The starting design is a nanobody of 122 residues, and it sits against the bacterial ribosomal processing cysteine protease Prp.

Here is the target: MLEIRILDKKDAICVRAEGHTGYAEEGKDIVCAGVSALLQTLLMWLAEEYGDRLEVEKRKGFLQVTFPAEEKSRFVFSVFLKGLREIERIYSKHLDIKEVKNDV

And here is the nanobody: QVQLQESGGGLVQAGGSLRLSCAASGTTISINLAGWYRQAPGKEREFVATISYLGRTYYADSVKGRFTISRDNAKNTVYLQMNSLKPEDTAVYYCAVLDLGVSMESSRAYYWGQGTQVTVSS

Backbone model:
Amino acid sequence: MLEIRILDKKDAICVRAEGHTGYAEEGKDIVCAGVSALLQTLLMWLAEEYGDRLEVEKRKGFLQVTFPAEEKSRFVFSVFLKGLREIERIYSKHLDIKEVKNDV
Amino acid sequence: QVQLQESGGGLVQAGGSLRLSCAASGTTISINLAGWYRQAPGKEREFVATISYLGRTYYADSVKGRFTISRDNAKNTVYLQMNSLKPEDTAVYYCAVLDLGVSMESSRAYYWGQGTQVTVSS
Repeated sequence: MLEIRILDKKDAICVRAEGHTGYAEEGKDIVCAGVSALLQTLLMWLAEEYGDRLEVEKRKGFLQVTFPAEEKSRFVFSVFLKGLREIERIYSKHLDIKEVKNDV
Repeated sequence: QVQLQESGGGLVQAGGSLRLSCAASGTTISINLAGWYRQAPGKEREFVATISYLGRTYYADSVKGRFTISRDNAKNTVYLQMNSLKPEDTAVYYCAVLDLGVSMESSRAYYWGQGTQVTVSS
């Protein structure tokens, strides 16, 4: 299972991906391929838009991206989140997404 | 194996200029986010400049108008032209590359050079 946790902090959004989709072996896992395409495109857009304000942490089986939360980034992120949620809906045993708002 | 080699540091008088170079191997600068950071003694490493894979440039406020980042994709090299140098610019300058790959098999986001000393005398 790949777990995606989205922390919406007033001025920033933190997206954490941890684990593996485990749908099929490496190179044949279409769930992994779909998630990776969406995250790759999002990360490339964030890097171009925010430069040094983009924060990335990587370890084996772990990716965390933190970026400024503003109207533009929220809009773009919402598009990628729709794609990720559709994959989760179809492949719910392989992808789990939870959103956490931390500004109450 | 990623290696970043800085060169071009040294001692210069205030108002002078230096050009730093960072040659990369084992990674491709033109498809990642490449840049320069600096660290003065007793301080945290701070951002100086980056250049995106599409060539957009970003600068710290303290260096805007004085420093210019550029790259040569054929040489896989990024540059920092530093003009109107001030004593406050004295630091070790580090080349950095942020790897934009999202593979869950990846174990590192940032690659760093060894640093080059820049000293600006008053």

Nothing here comes from an assay: a model predicts every structure and every effect on binding. Numbering is sequential along each chain, with no antibody scheme.

CDR2 gathers around the target's E48, near the end of a helix. CDR3 lies along the target's strand at V56 to K58 and reaches the helical residues L39, Q40 and L43. We compare each mutant with the baseline, the best design so far.

We begin with L54N/A109K, and the prediction flags a large loss of affinity. The binder's L54 rests on the target's E48, and its A109 fits against the target's V56, E57 and K58. The mutant finds no reliable pose. A long, positive lysine may sit badly beside the target's K58, but either swap could be responsible.

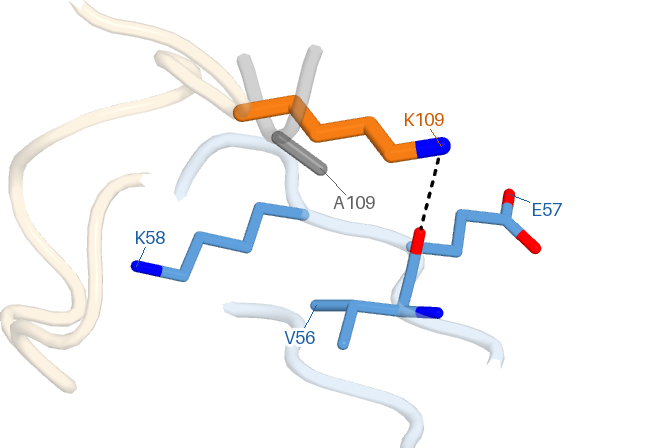
A109K beside the target's V56, E57 and K58, with the old side chain gray, the new one orange and target residues blue. The close-ups each come from a single predicted structure, whose polar contacts are dashed; the text goes by what most predictions agree on, which may be fewer bonds.

Binding-wise, S52K/V102Y is predicted to be badly impaired. The binder's S52 hydrogen-bonds to the target's E48, while V102 nestles among the target's S36, L39, Q40, L43 and L63. Both replacements are much larger, so crowding is plausible, though the model cannot place the mutant well enough to show it.

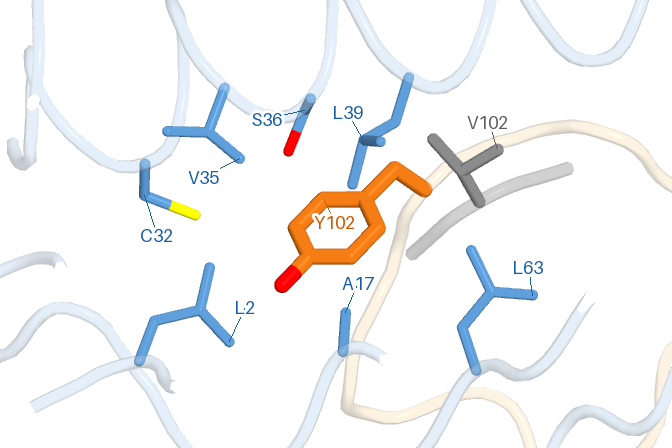
V102Y among target residues including S36, L39 and L63.

Under D99W/G101W, computed affinity goes sharply down. Both binder positions hydrogen-bond through their backbones to the target's K58, and D99 adds a salt bridge. Tryptophan cannot supply that charge, and two bulky rings may disturb the loop. No convincing complex emerges.

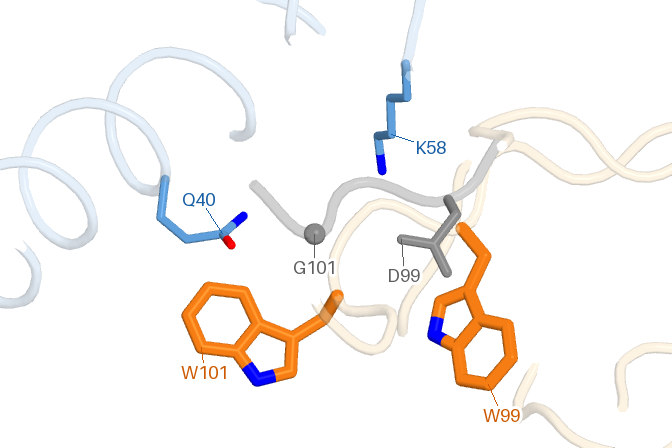
G101W and D99W, laid onto the baseline's pose, with the target's Q40 and K58.

With Y58F/G101R, we expect the nanobody to bind more strongly. Phenylalanine gives up the tyrosine's hydrogen bond to the backbone of the target's E48 but keeps its packing on E49, Y50 and G51. R101 retains the backbone bond to the target's K58, and the binder's V102 loses touch with S36. The contacts don't explain the gain, but the ring apparently can do without its hydroxyl. This pair becomes the baseline.

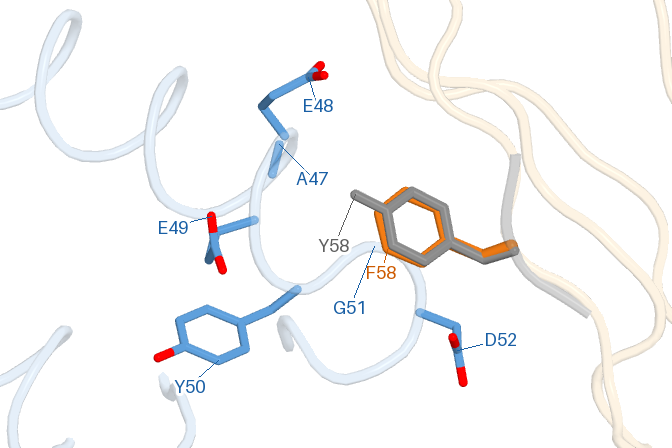
Y58F against the target's A47 to D52.

For R56M/S107T, the forecast is a steep drop in affinity. The binder's R56 has a hydrogen bond to the backbone of the target's E48 and a salt bridge to E49, whereas S107 only grazes the target's K58 to K60. The mutant's pose is uncertain. Losing arginine beside two glutamates is the likelier cause, though the pair doesn't isolate it.

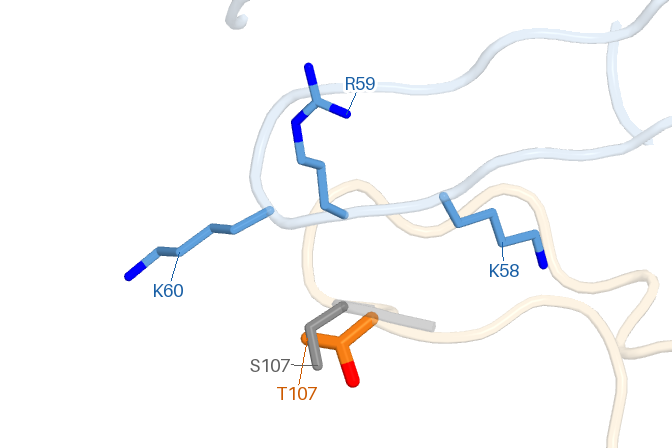
S107T near the target's K58, R59 and K60.

L100I/E105D flags a predicted gain in affinity. Isoleucine keeps leucine's backbone bond to the target's Q40 and its packing on L43 and A47. Position 105 goes from skimming the target's H20 and K60 to having no lasting contact. Elsewhere, the binder's L33 picks up the target's A47, and V102 regains S36. The interface may settle more snugly, with neither swap earning the credit alone. We carry both forward.

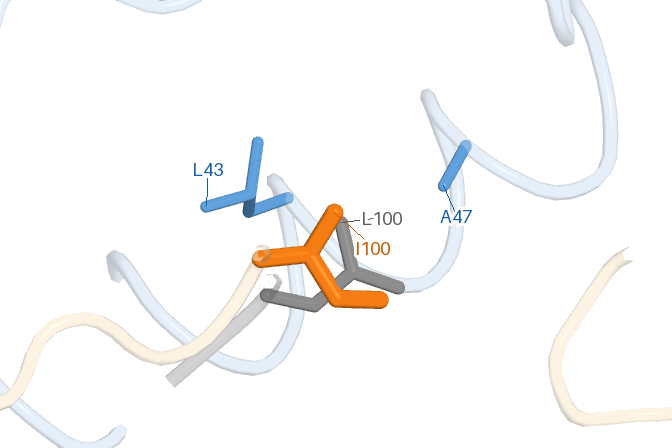
L100I with the target's L43 and A47.

In modelled binding, F58I/I100M is severely impaired. The binder's F58 spans the target's E49, Y50 and G51, but isoleucine reaches only Y50. M100 keeps the old contacts and adds the target's M44, while the binder's L33 loses A47. The missing ring is a reasonable suspect, although methionine may contribute.

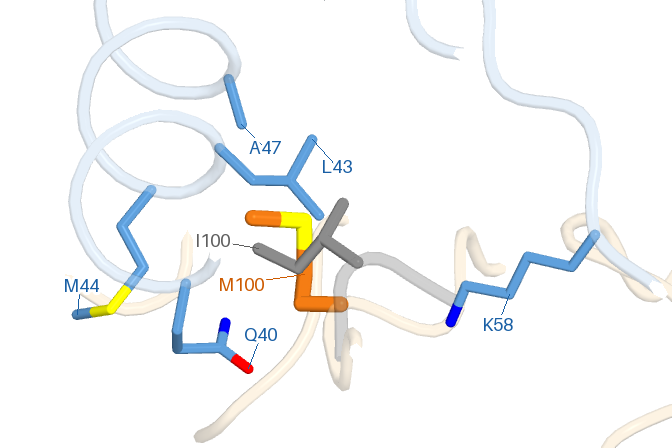
I100M with the target's Q40, L43, M44, A47 and K58.

Under R56P, predicted affinity falls a long way. The arginine's hydrogen bond to the backbone of the target's E48 gives way to simple packing on that residue. Proline also restricts the loop's shape. Together with the methionine mutant, this suggests that the site suits a positive hydrogen-bond donor.

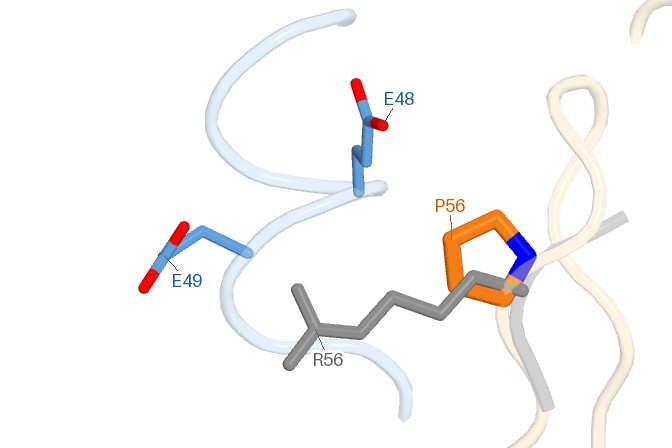
R56P beside the target's E48 and E49.

Give the baseline F58L/R108T, and it is expected to bind far less strongly. Leucine merely brushes the target surface that phenylalanine covers, and position 108 is marginal to the target's K58 before and after. The binder's L33 also loses the target's A47, and A109 loses E57. Both aliphatic replacements at 58 come with a second swap, but both suggest that this surface needs a broad, flat ring.

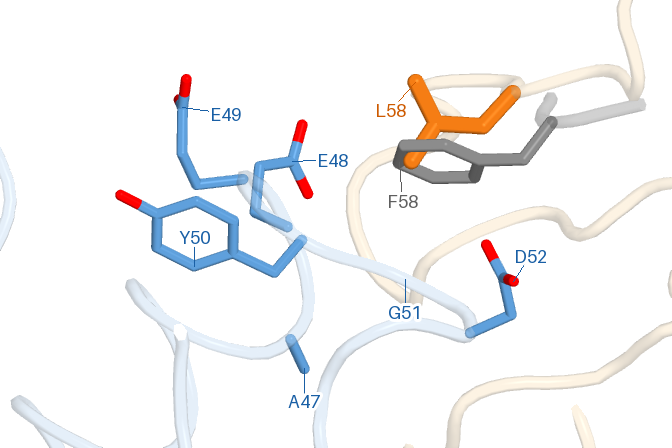
F58L against the target's A47 to D52.

S107A reads as flat in predicted affinity. Serine and alanine alike sit at the fringe of the target's K58 and R59, so the hydroxyl seems to contribute little. The binder's M104 gains a contact with the target's A17, to no evident benefit, and the baseline stays.

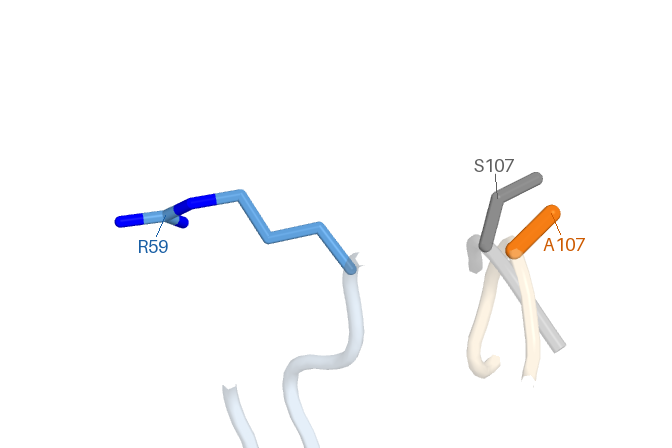
S107A near the target's R59.

For T50L, the model flags a gain in affinity. The binder's threonine scarcely reaches the target's D52, whereas leucine packs against it. Even a charged residue offers carbon atoms to lean on, and the longer side chain probably fills a gap beside them. This swap earns the credit alone and joins the baseline.

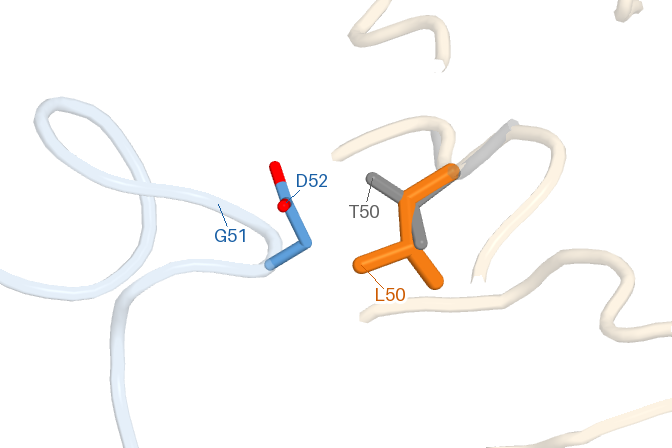
T50L beside the target's G51 and D52.

As for binding, V102I is predicted to be essentially unchanged. Isoleucine preserves the backbone bond to the target's Q40 and the packing on L39, Q40 and L43, but drops L63. This mostly hydrophobic pocket seems to accept an extra carbon without rewarding it, so we keep valine.

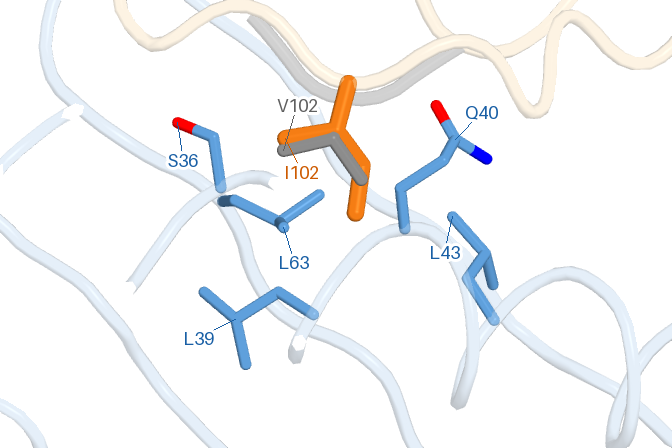
V102I among the target's S36, L39, Q40, L43 and L63.

Under M104D/R108E, computed affinity holds about steady. The binder's M104 has a backbone-to-backbone bond with the target's G61 and packs on G61 and F62, and aspartate keeps none of this. Position 108 stays peripheral. Meanwhile, the binder's D99 gains packing on the target's K58, and D105 is no longer close to the like-charged target residue E26. These changes may offset one another. Neither swap is kept.

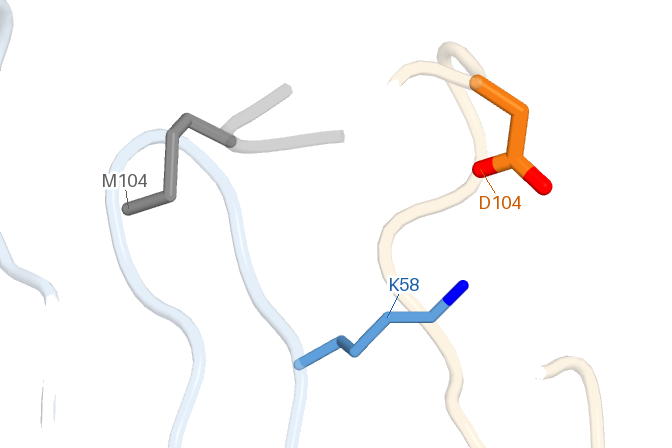
M104D near the target's K58, with the old binder laid onto the new pose.

With L98P/Y110L, the nanobody is expected to bind much less strongly. Its L98 packs on the target's V56, while Y110 only grazes the target's L54 to V56. The model finds no dependable pose. Proline may distort the base of CDR3, or the tyrosine may help support the loop, and we can't separate the two.

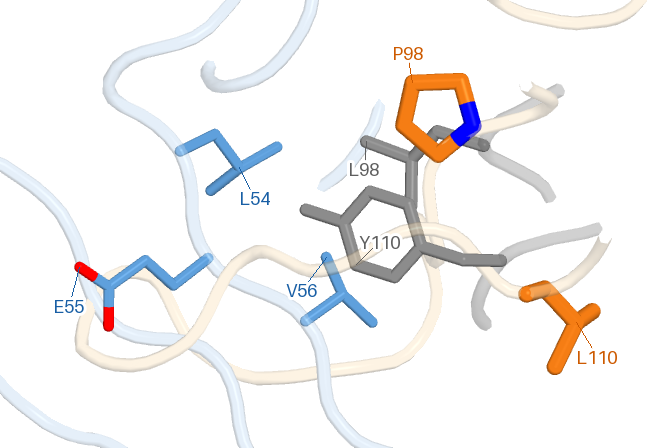
Y110L and L98P, laid onto the baseline's pose, with the target's L54, E55 and V56.

Y53R comes back about level in predicted affinity. The binder's tyrosine hydrogen-bonds to the backbone of the target's M44 and packs on M44 and E48. Arginine gives that up, but its backbone and that of the binder's L54 now bond to E48. It looks like an even trade, and tyrosine stays.

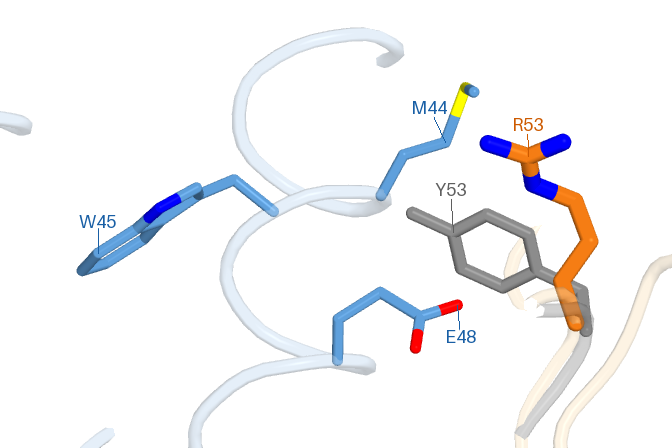
Y53R with the target's M44, W45 and E48.

S107G flags no real change in predicted affinity. Like serine, glycine hardly meets the target's K58 and R59. As with alanine, there seems to be little interaction to lose, and the baseline stands.

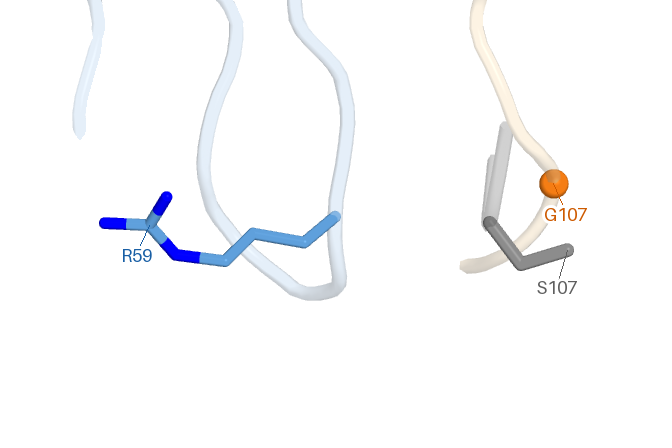
S107G near the target's R59.

The best design overall therefore carries T50L/Y58F/L100I/G101R/E105D. It is predicted to bind far better than the start, with a confidently modelled interface.

Here is its sequence: QVQLQESGGGLVQAGGSLRLSCAASGTTISINLAGWYRQAPGKEREFVALISYLGRTFYADSVKGRFTISRDNAKNTVYLQMNSLKPEDTAVYYCAVLDIRVSMDSSRAYYWGQGTQVTVSS

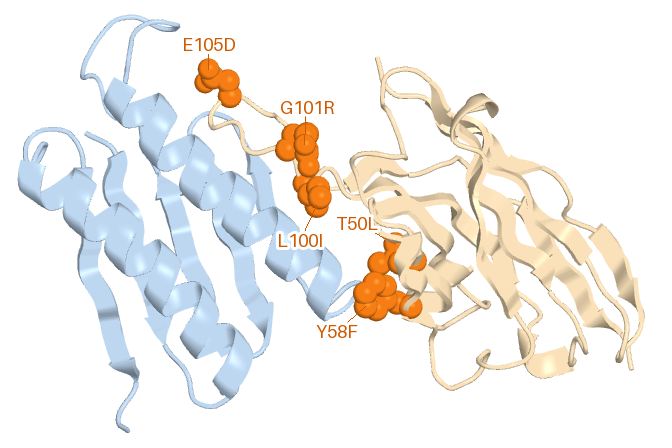
The final complex, with the target pale blue, the binder pale orange and side chains that differ from the start as orange spheres.

So what does this target want? Around its E48 to D52, the predictions favor an aromatic ring at binder position 58, leucine at 50 and arginine at 56, with the small, polar S52 bonding to E48. Position 53 takes tyrosine or arginine.

Against the target's L39 to A47, they favor branched hydrophobic residues: isoleucine at binder position 100, and valine or isoleucine at 102. Along the target's strand, the favored design keeps its own L98 and small A109 on V56, with the D99 salt bridge and the backbone of R101 holding K58. Binder position 107 tolerates serine, alanine or glycine.

The predictions argue against proline at binder position 56 and, on evidence from paired swaps, against aliphatic residues at 58, proline at 98 and much larger side chains at 52, 99, 102 or 109.